Researcher: The target is acyl carrier protein from Bacillales: MVIQSNMSPKAIIDVWEITIPIFAKFNVPITDKALESNVDSEILLGLLAELNTAVGSSSVTCIEGG

The starting minibinder is: SELMKKKLRRILRNAMLEYRKQHPEFMKPGDDPKIIATFMLVHIKDGRYVSEKDLEIIKKMSDKEIKEMLLEVAKEILEEIKNQ

Modeller: All structures and binding effects here are computed predictions, not experimental findings.

Researcher: F39V changes a phenylalanine in the binder's second helix that rests against target F23, A24, V28 and I30. Claim: this mutant binds better than the starting design. Agree or disagree?

Modeller: Disagree; it is predicted to bind worse, so the start remains the incumbent. No reliable bound arrangement emerges. Valine is probably too short to cover that hydrophobic patch.

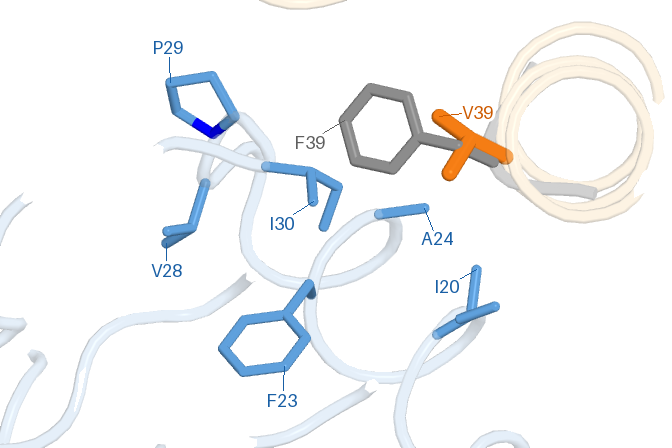
F39V, with the old side chain gray, the new one orange, and target I20, F23, A24, V28, P29 and I30 blue. In every panel, a dashed line is a polar contact in that particular model; the text goes by what most predictions agree on, which may be fewer bonds.

Researcher: F39I offers the same patch isoleucine in place of the ring. Tighter, looser, or the same binding?

Modeller: Looser, by prediction, and again the binder's placement is uncertain. An extra carbon over valine is not enough, suggesting that the patch needs a broad, flat side chain.

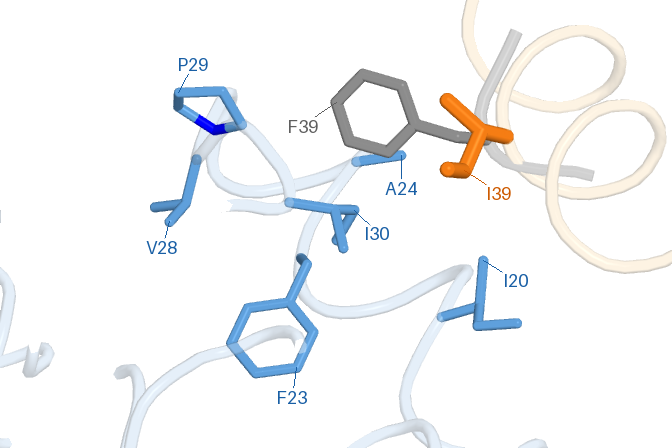
F39I beside target I20, F23, A24, V28, P29 and I30.

Researcher: In Y19L/V42F, the original first-helix tyrosine grazes target N27, V28 and P29, while the second-helix valine sits against target P21 and A24. Any binding penalty or bonus?

Modeller: A predicted penalty, with no dependable structure to inspect. Phenylalanine may crowd the target helix, or the tyrosine may be missed; the two effects cannot be separated.

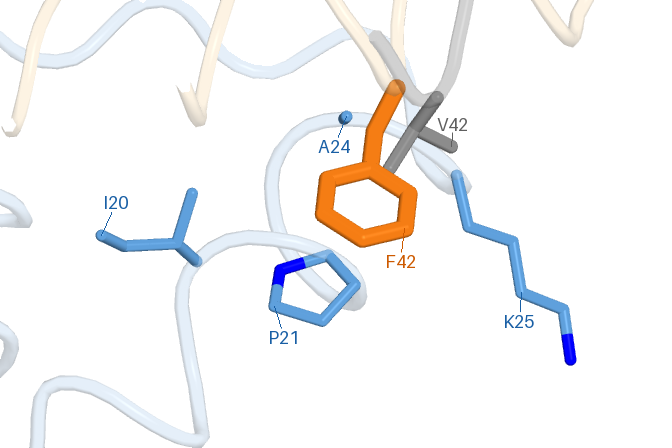
V42F beside target I20, P21, A24 and K25.

Researcher: F39M/H43F replaces both the ring on the hydrophobic patch and a histidine one turn along, which touches target A24 and N27. If built, would it beat the incumbent?

Modeller: Probably not; it is expected to fall short, and how it docks is unresolved. Flexible methionine may be a poor substitute for a rigid ring, and phenylalanine lacks histidine's polar nitrogens. Either could matter.

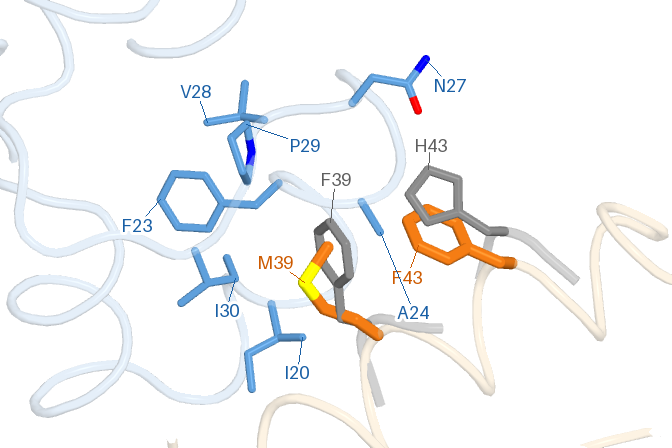
F39M/H43F with target residues including F23, A24, N27 and I30.

Researcher: D46Q changes a second-helix aspartate that has no persistent target contact. Is it a help, a hindrance, or neither?

Modeller: A large predicted help, making this the incumbent. The glutamine only brushes target A24 and K25. Meanwhile, binder E25, I35 and F39 lose their packing against target P29, I30 and V28, respectively. Removing a negative charge may help, but the contacts do not explain so large a gain.

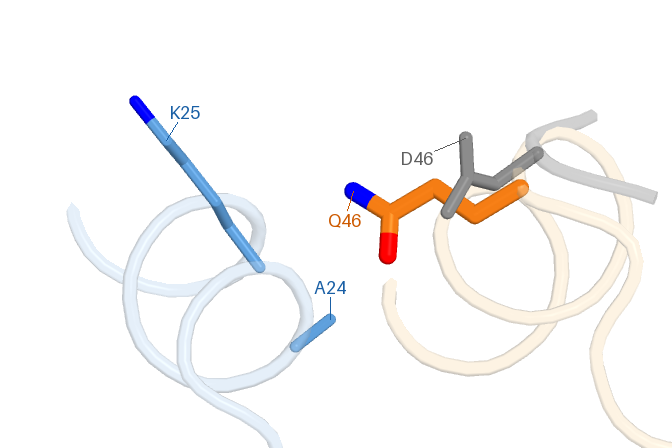
D46Q beside target A24 and K25.

Researcher: L12A/I35V trims a first-helix leucine with no regular target contact and a second-helix isoleucine lying against target I13 and I20. Claim: it binds better than the incumbent. Agree or disagree?

Modeller: Agree, modelled binding improves, and both mutations carry forward. The valine keeps both contacts, while the alanine stays off the interface. A smaller side chain may fit more comfortably at binder position 35, but neither mutation can be credited alone.

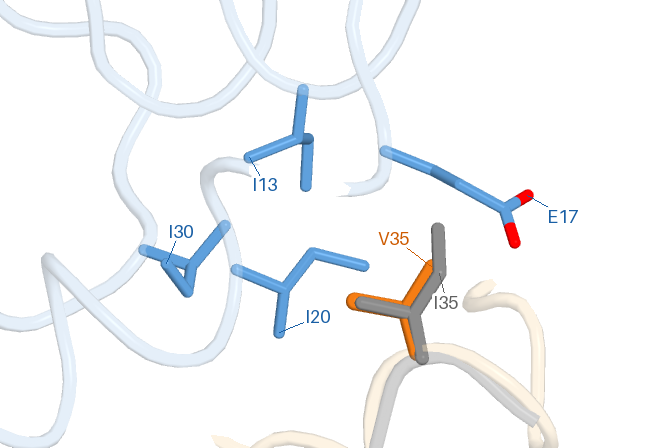
I35V beside target I13, E17, I20 and I30.

Researcher: Consider Y19Q/R48Y. The tyrosine now grazes target P29. The arginine, in a binder loop, hydrogen-bonds to the backbone of target A24 and K25 and leans on N27. Tighter, looser, or the same?

Modeller: Much looser in the prediction. The glutamine skims target N27, and the new tyrosine skims target K25 and N27. Losing arginine's hydrogen bonds is a plausible cost, even though binder H43 gains one to the target A24 backbone and binder F39 picks up target V28 and P29.

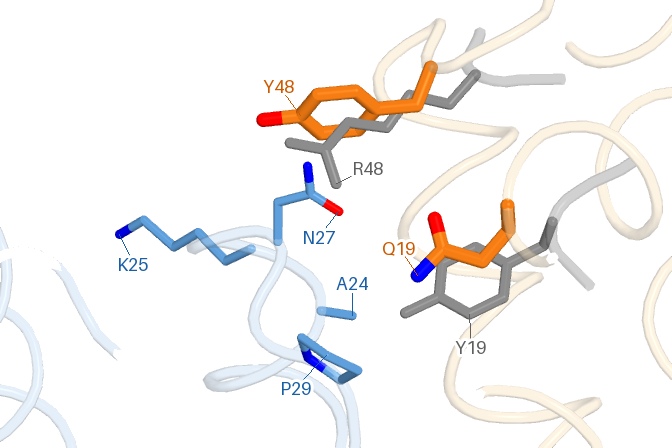
Y19Q/R48Y with target A24, K25, N27 and P29.

Researcher: Y19H/E25L changes that same tyrosine near target P29, plus a loop glutamate resting on target T31. Does it bring a penalty or a bonus?

Modeller: A large computed penalty. The histidine lightly touches target N27 and P29, and the leucine meets target T31 and K33. Leucine may suit those polar neighbors poorly, although the tyrosine replacement could also be responsible.

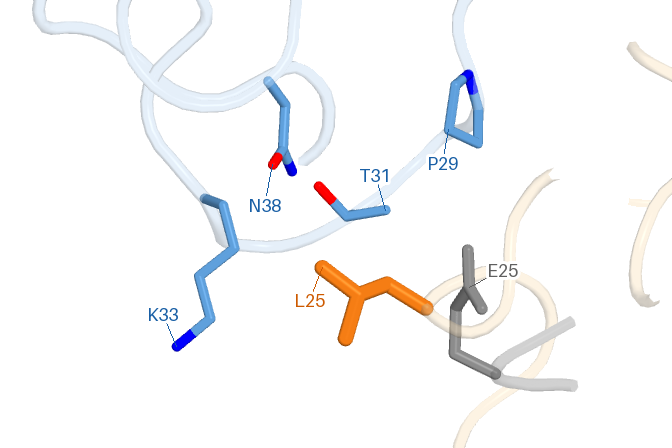
E25L beside target P29, T31, K33 and N38.

Researcher: In F39Y/V42E, the phenylalanine currently covers target I20, F23, A24 and I30, and the valine meets target P21 and A24. Would this mutant, once built, beat the incumbent?

Modeller: Most likely, yes; predicted binding improves, and both mutations are kept. Tyrosine preserves the ring's contacts and adds a hydrogen bond to the target V28 backbone. Glutamate preserves valine's contacts and also reaches target K25. Either addition might outweigh two losses: binder E25 leaves target T31, and binder D31 gives up its salt bridge to target K10.

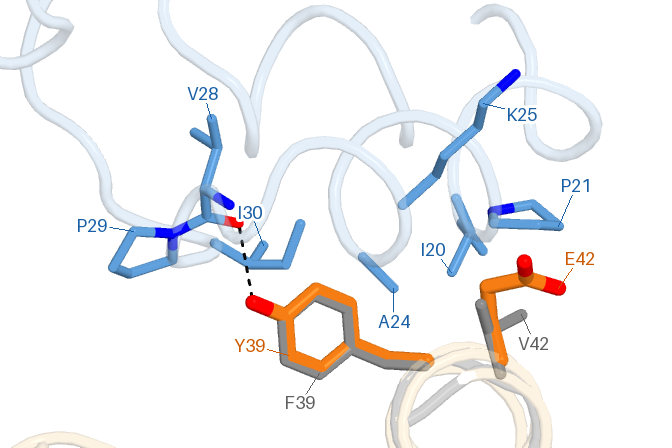
F39Y/V42E with target residues including P21, A24, K25, V28 and I30.

Researcher: E42D shortens the glutamate lying along target P21, A24 and K25. A help, a hindrance, or neither?

Modeller: A major hindrance, as modelled. Aspartate retains only target P21, though binder D31 regains its salt bridge. Since the charge is unchanged, reach appears to be what glutamate contributes over aspartate.

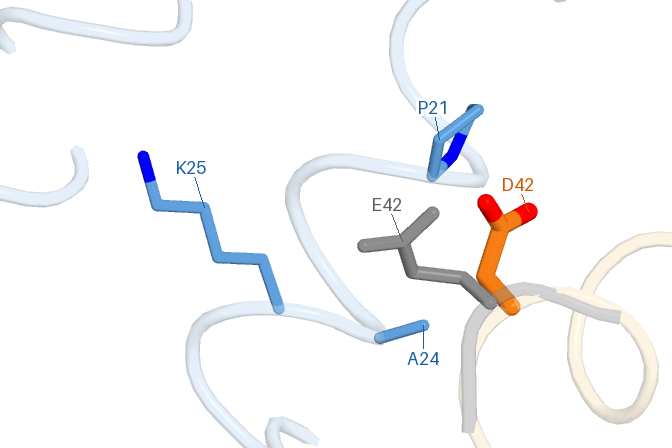
E42D beside target P21, A24 and K25.

Researcher: Y19V/E42D pairs that shortening with replacement of the tyrosine grazing target P29. Claim: the pair binds better than the incumbent. Agree or disagree?

Modeller: Disagree; it is predicted to bind far worse. Valine makes no lasting contact, and aspartate again reaches only target P21. Binder Y39 trades packing on target I20 for V28, while binder E25 and D31 recover target T31 and K10. The short aspartate probably remains a liability.

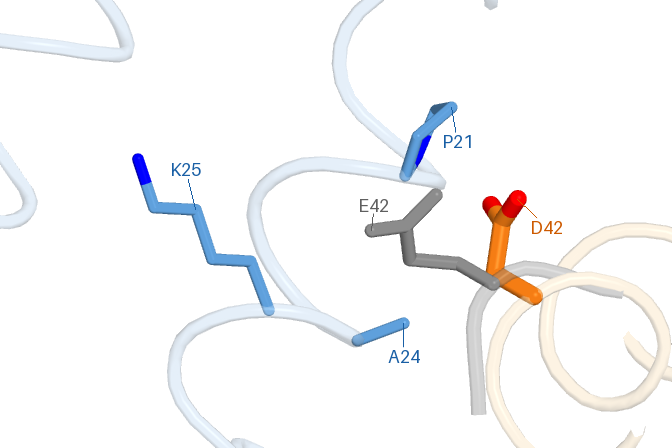
The E42D mutation of this pair, with target P21, A24 and K25.

Researcher: Y19V/R48H replaces the tyrosine by target P29 and the arginine holding the backbone of target A24 and K25. Your verdict: tighter, looser, or the same?

Modeller: Looser, by prediction. Valine sits off the interface, and histidine only brushes those two residues, probably lacking arginine's reach for hydrogen bonding. Binder E42 also loses target K25, while binder Y39 shifts from target I20 toward V28 and P29. The salt bridge to target K10 returns without rescuing the mutant.

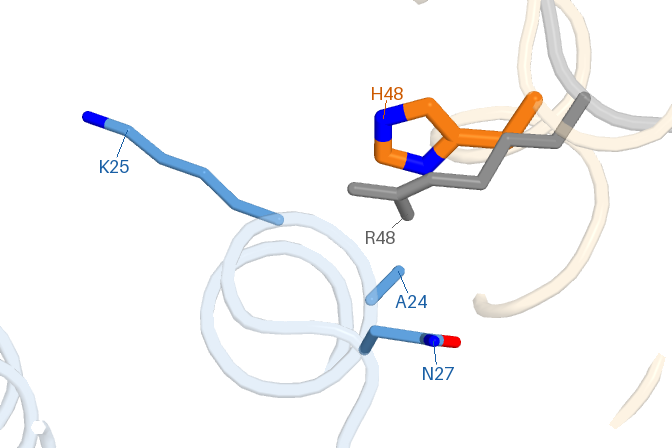
R48H beside target A24, K25 and N27.

Researcher: K6E/E42I alters a first-helix lysine with no consistent target contact and the glutamate spanning target P21, A24 and K25. Any penalty, or any bonus?

Modeller: A heavy predicted penalty. Binder E6 stays off the interface, and isoleucine keeps target P21 and A24 but misses K25. A long acidic side chain probably suits that lysine better, although the charge reversal on the first helix may contribute.

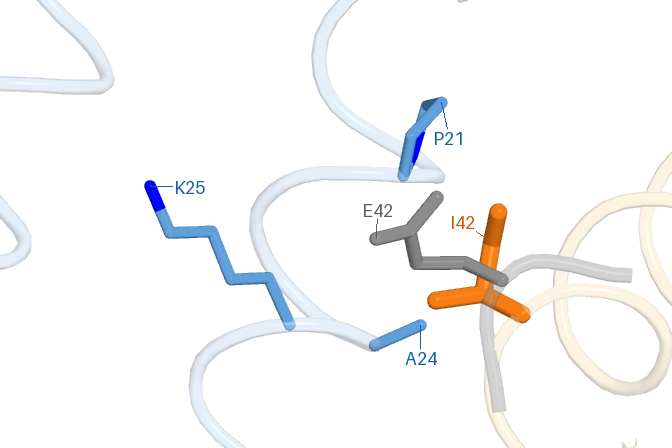
E42I beside target P21, A24 and K25.

Researcher: H43F, on its own, replaces the histidine against target A24 and N27. Assuming it were built, would it beat the incumbent?

Modeller: Probably not; it is expected to fall far short. Phenylalanine touches only target A24. Binder R48 loses both backbone hydrogen bonds, and binder E42 loses target K25. The smaller, polar histidine seems to suit target N27 while letting neighboring side chains settle into place.

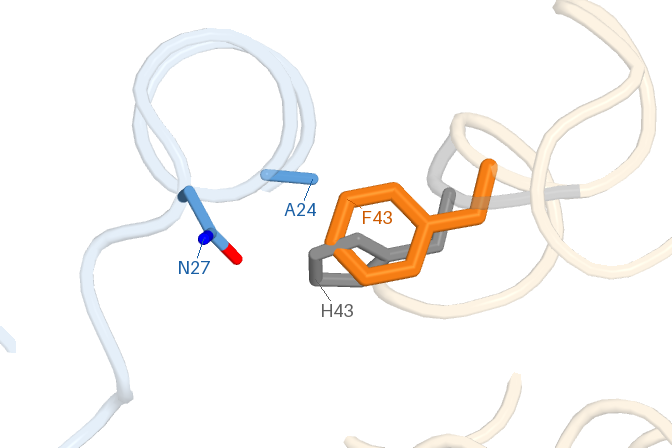
H43F beside target A24 and N27.

Researcher: Y39I/R48L changes the tyrosine that covers the hydrophobic patch and bonds to target V28, along with the arginine bonded to target A24 and K25. Does that help, hinder, or do neither?

Modeller: It greatly hinders predicted binding and leaves no trustworthy docked structure. Neither new side chain can donate a hydrogen bond, and the aromatic ring is gone, so two anchors are probably lost together.

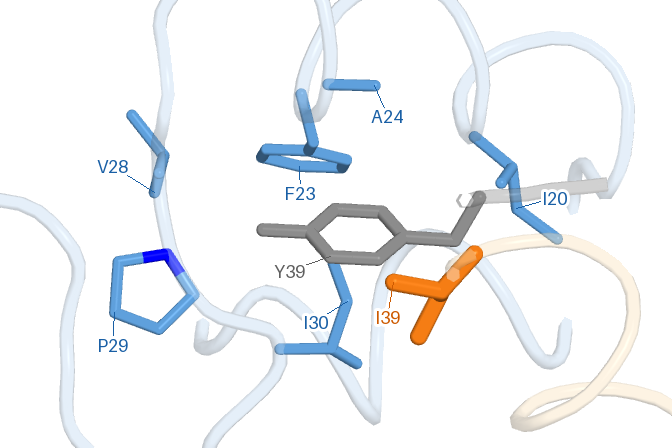
Y39I beside target I20, F23, A24, V28, P29 and I30.

Researcher: T38K replaces a second-helix threonine nestled against target I20 and P21. Claim: this mutant outbinds the incumbent. Agree or disagree?

Modeller: Disagree; computed binding is weaker. Lysine forms a salt bridge with target E17 and keeps I20, but loses P21. A flexible ion pair competing with water may be worth less than threonine's compact fit.

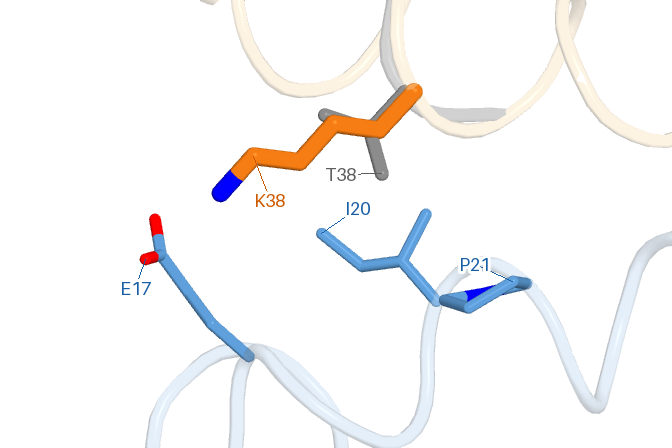
T38K beside target E17, I20 and P21.

Researcher: Y19F/V35L removes the hydroxyl from the tyrosine near target P29 and enlarges the valine resting on target I20. Tighter, looser, or unchanged?

Modeller: Far looser, as predicted. Phenylalanine makes no sustained contact, while leucine meets target E17 as well as I20. Extra hydrophobic bulk beside an acid may be unfavorable, or the hydroxyl may matter more than its contacts suggest.

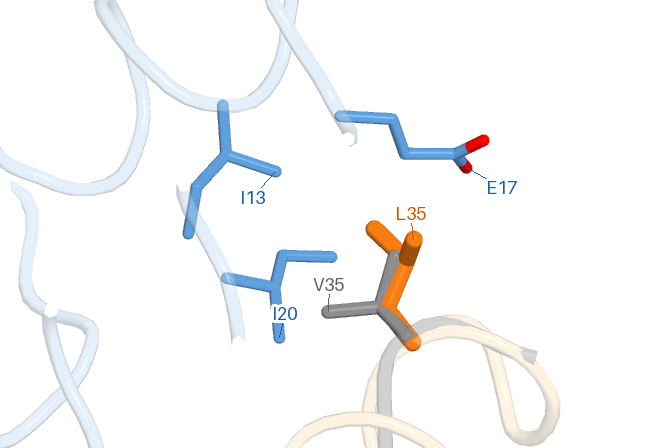
V35L beside target I13, E17 and I20.

Researcher: Which design ranks highest overall?

Modeller: The one carrying L12A/I35V/F39Y/V42E/D46Q. It is predicted to bind far better than the start, with a confidently modelled interface. Its sequence is: SELMKKKLRRIARNAMLEYRKQHPEFMKPGDDPKVIATYMLEHIKQGRYVSEKDLEIIKKMSDKEIKEMLLEVAKEILEEIKNQ

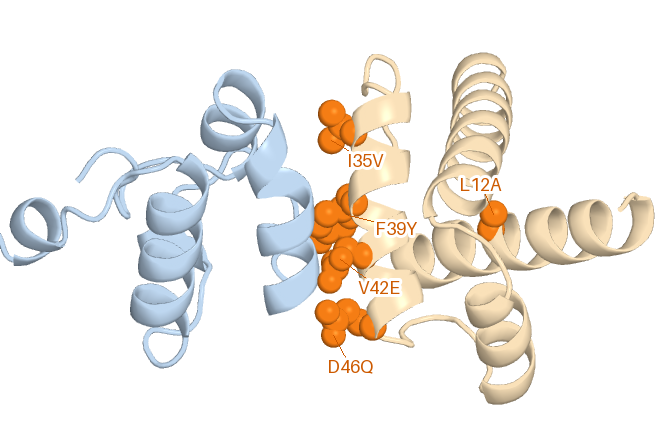
The whole final complex, with the target pale blue, the binder pale orange, and side chains that differ from the start as orange spheres.

Researcher: What does this target want from a binder?

Modeller: The predictions favor a helix laid across the target's surface from I20 to I30, combining hydrophobic packing with hydrogen bonds to the backbone. On the binder, that means an aromatic ring at 39, where tyrosine can also bond to target V28, and glutamate at 42, long enough to reach target K25. They also favor histidine at 43 and arginine at 48, both beside target N27, and compact side chains at 35 and 38 against target I20. Glutamine is strongly preferred to aspartate at binder position 46, for reasons that remain unclear.

They disfavor aliphatic replacements at binder position 39, aspartate at 42, phenylalanine at 43, and trading close packing for a salt bridge at 38. Every mutant replacing binder Y19 or R48 also ranks lower, though always with a second mutation present, so keeping both is the cautious choice.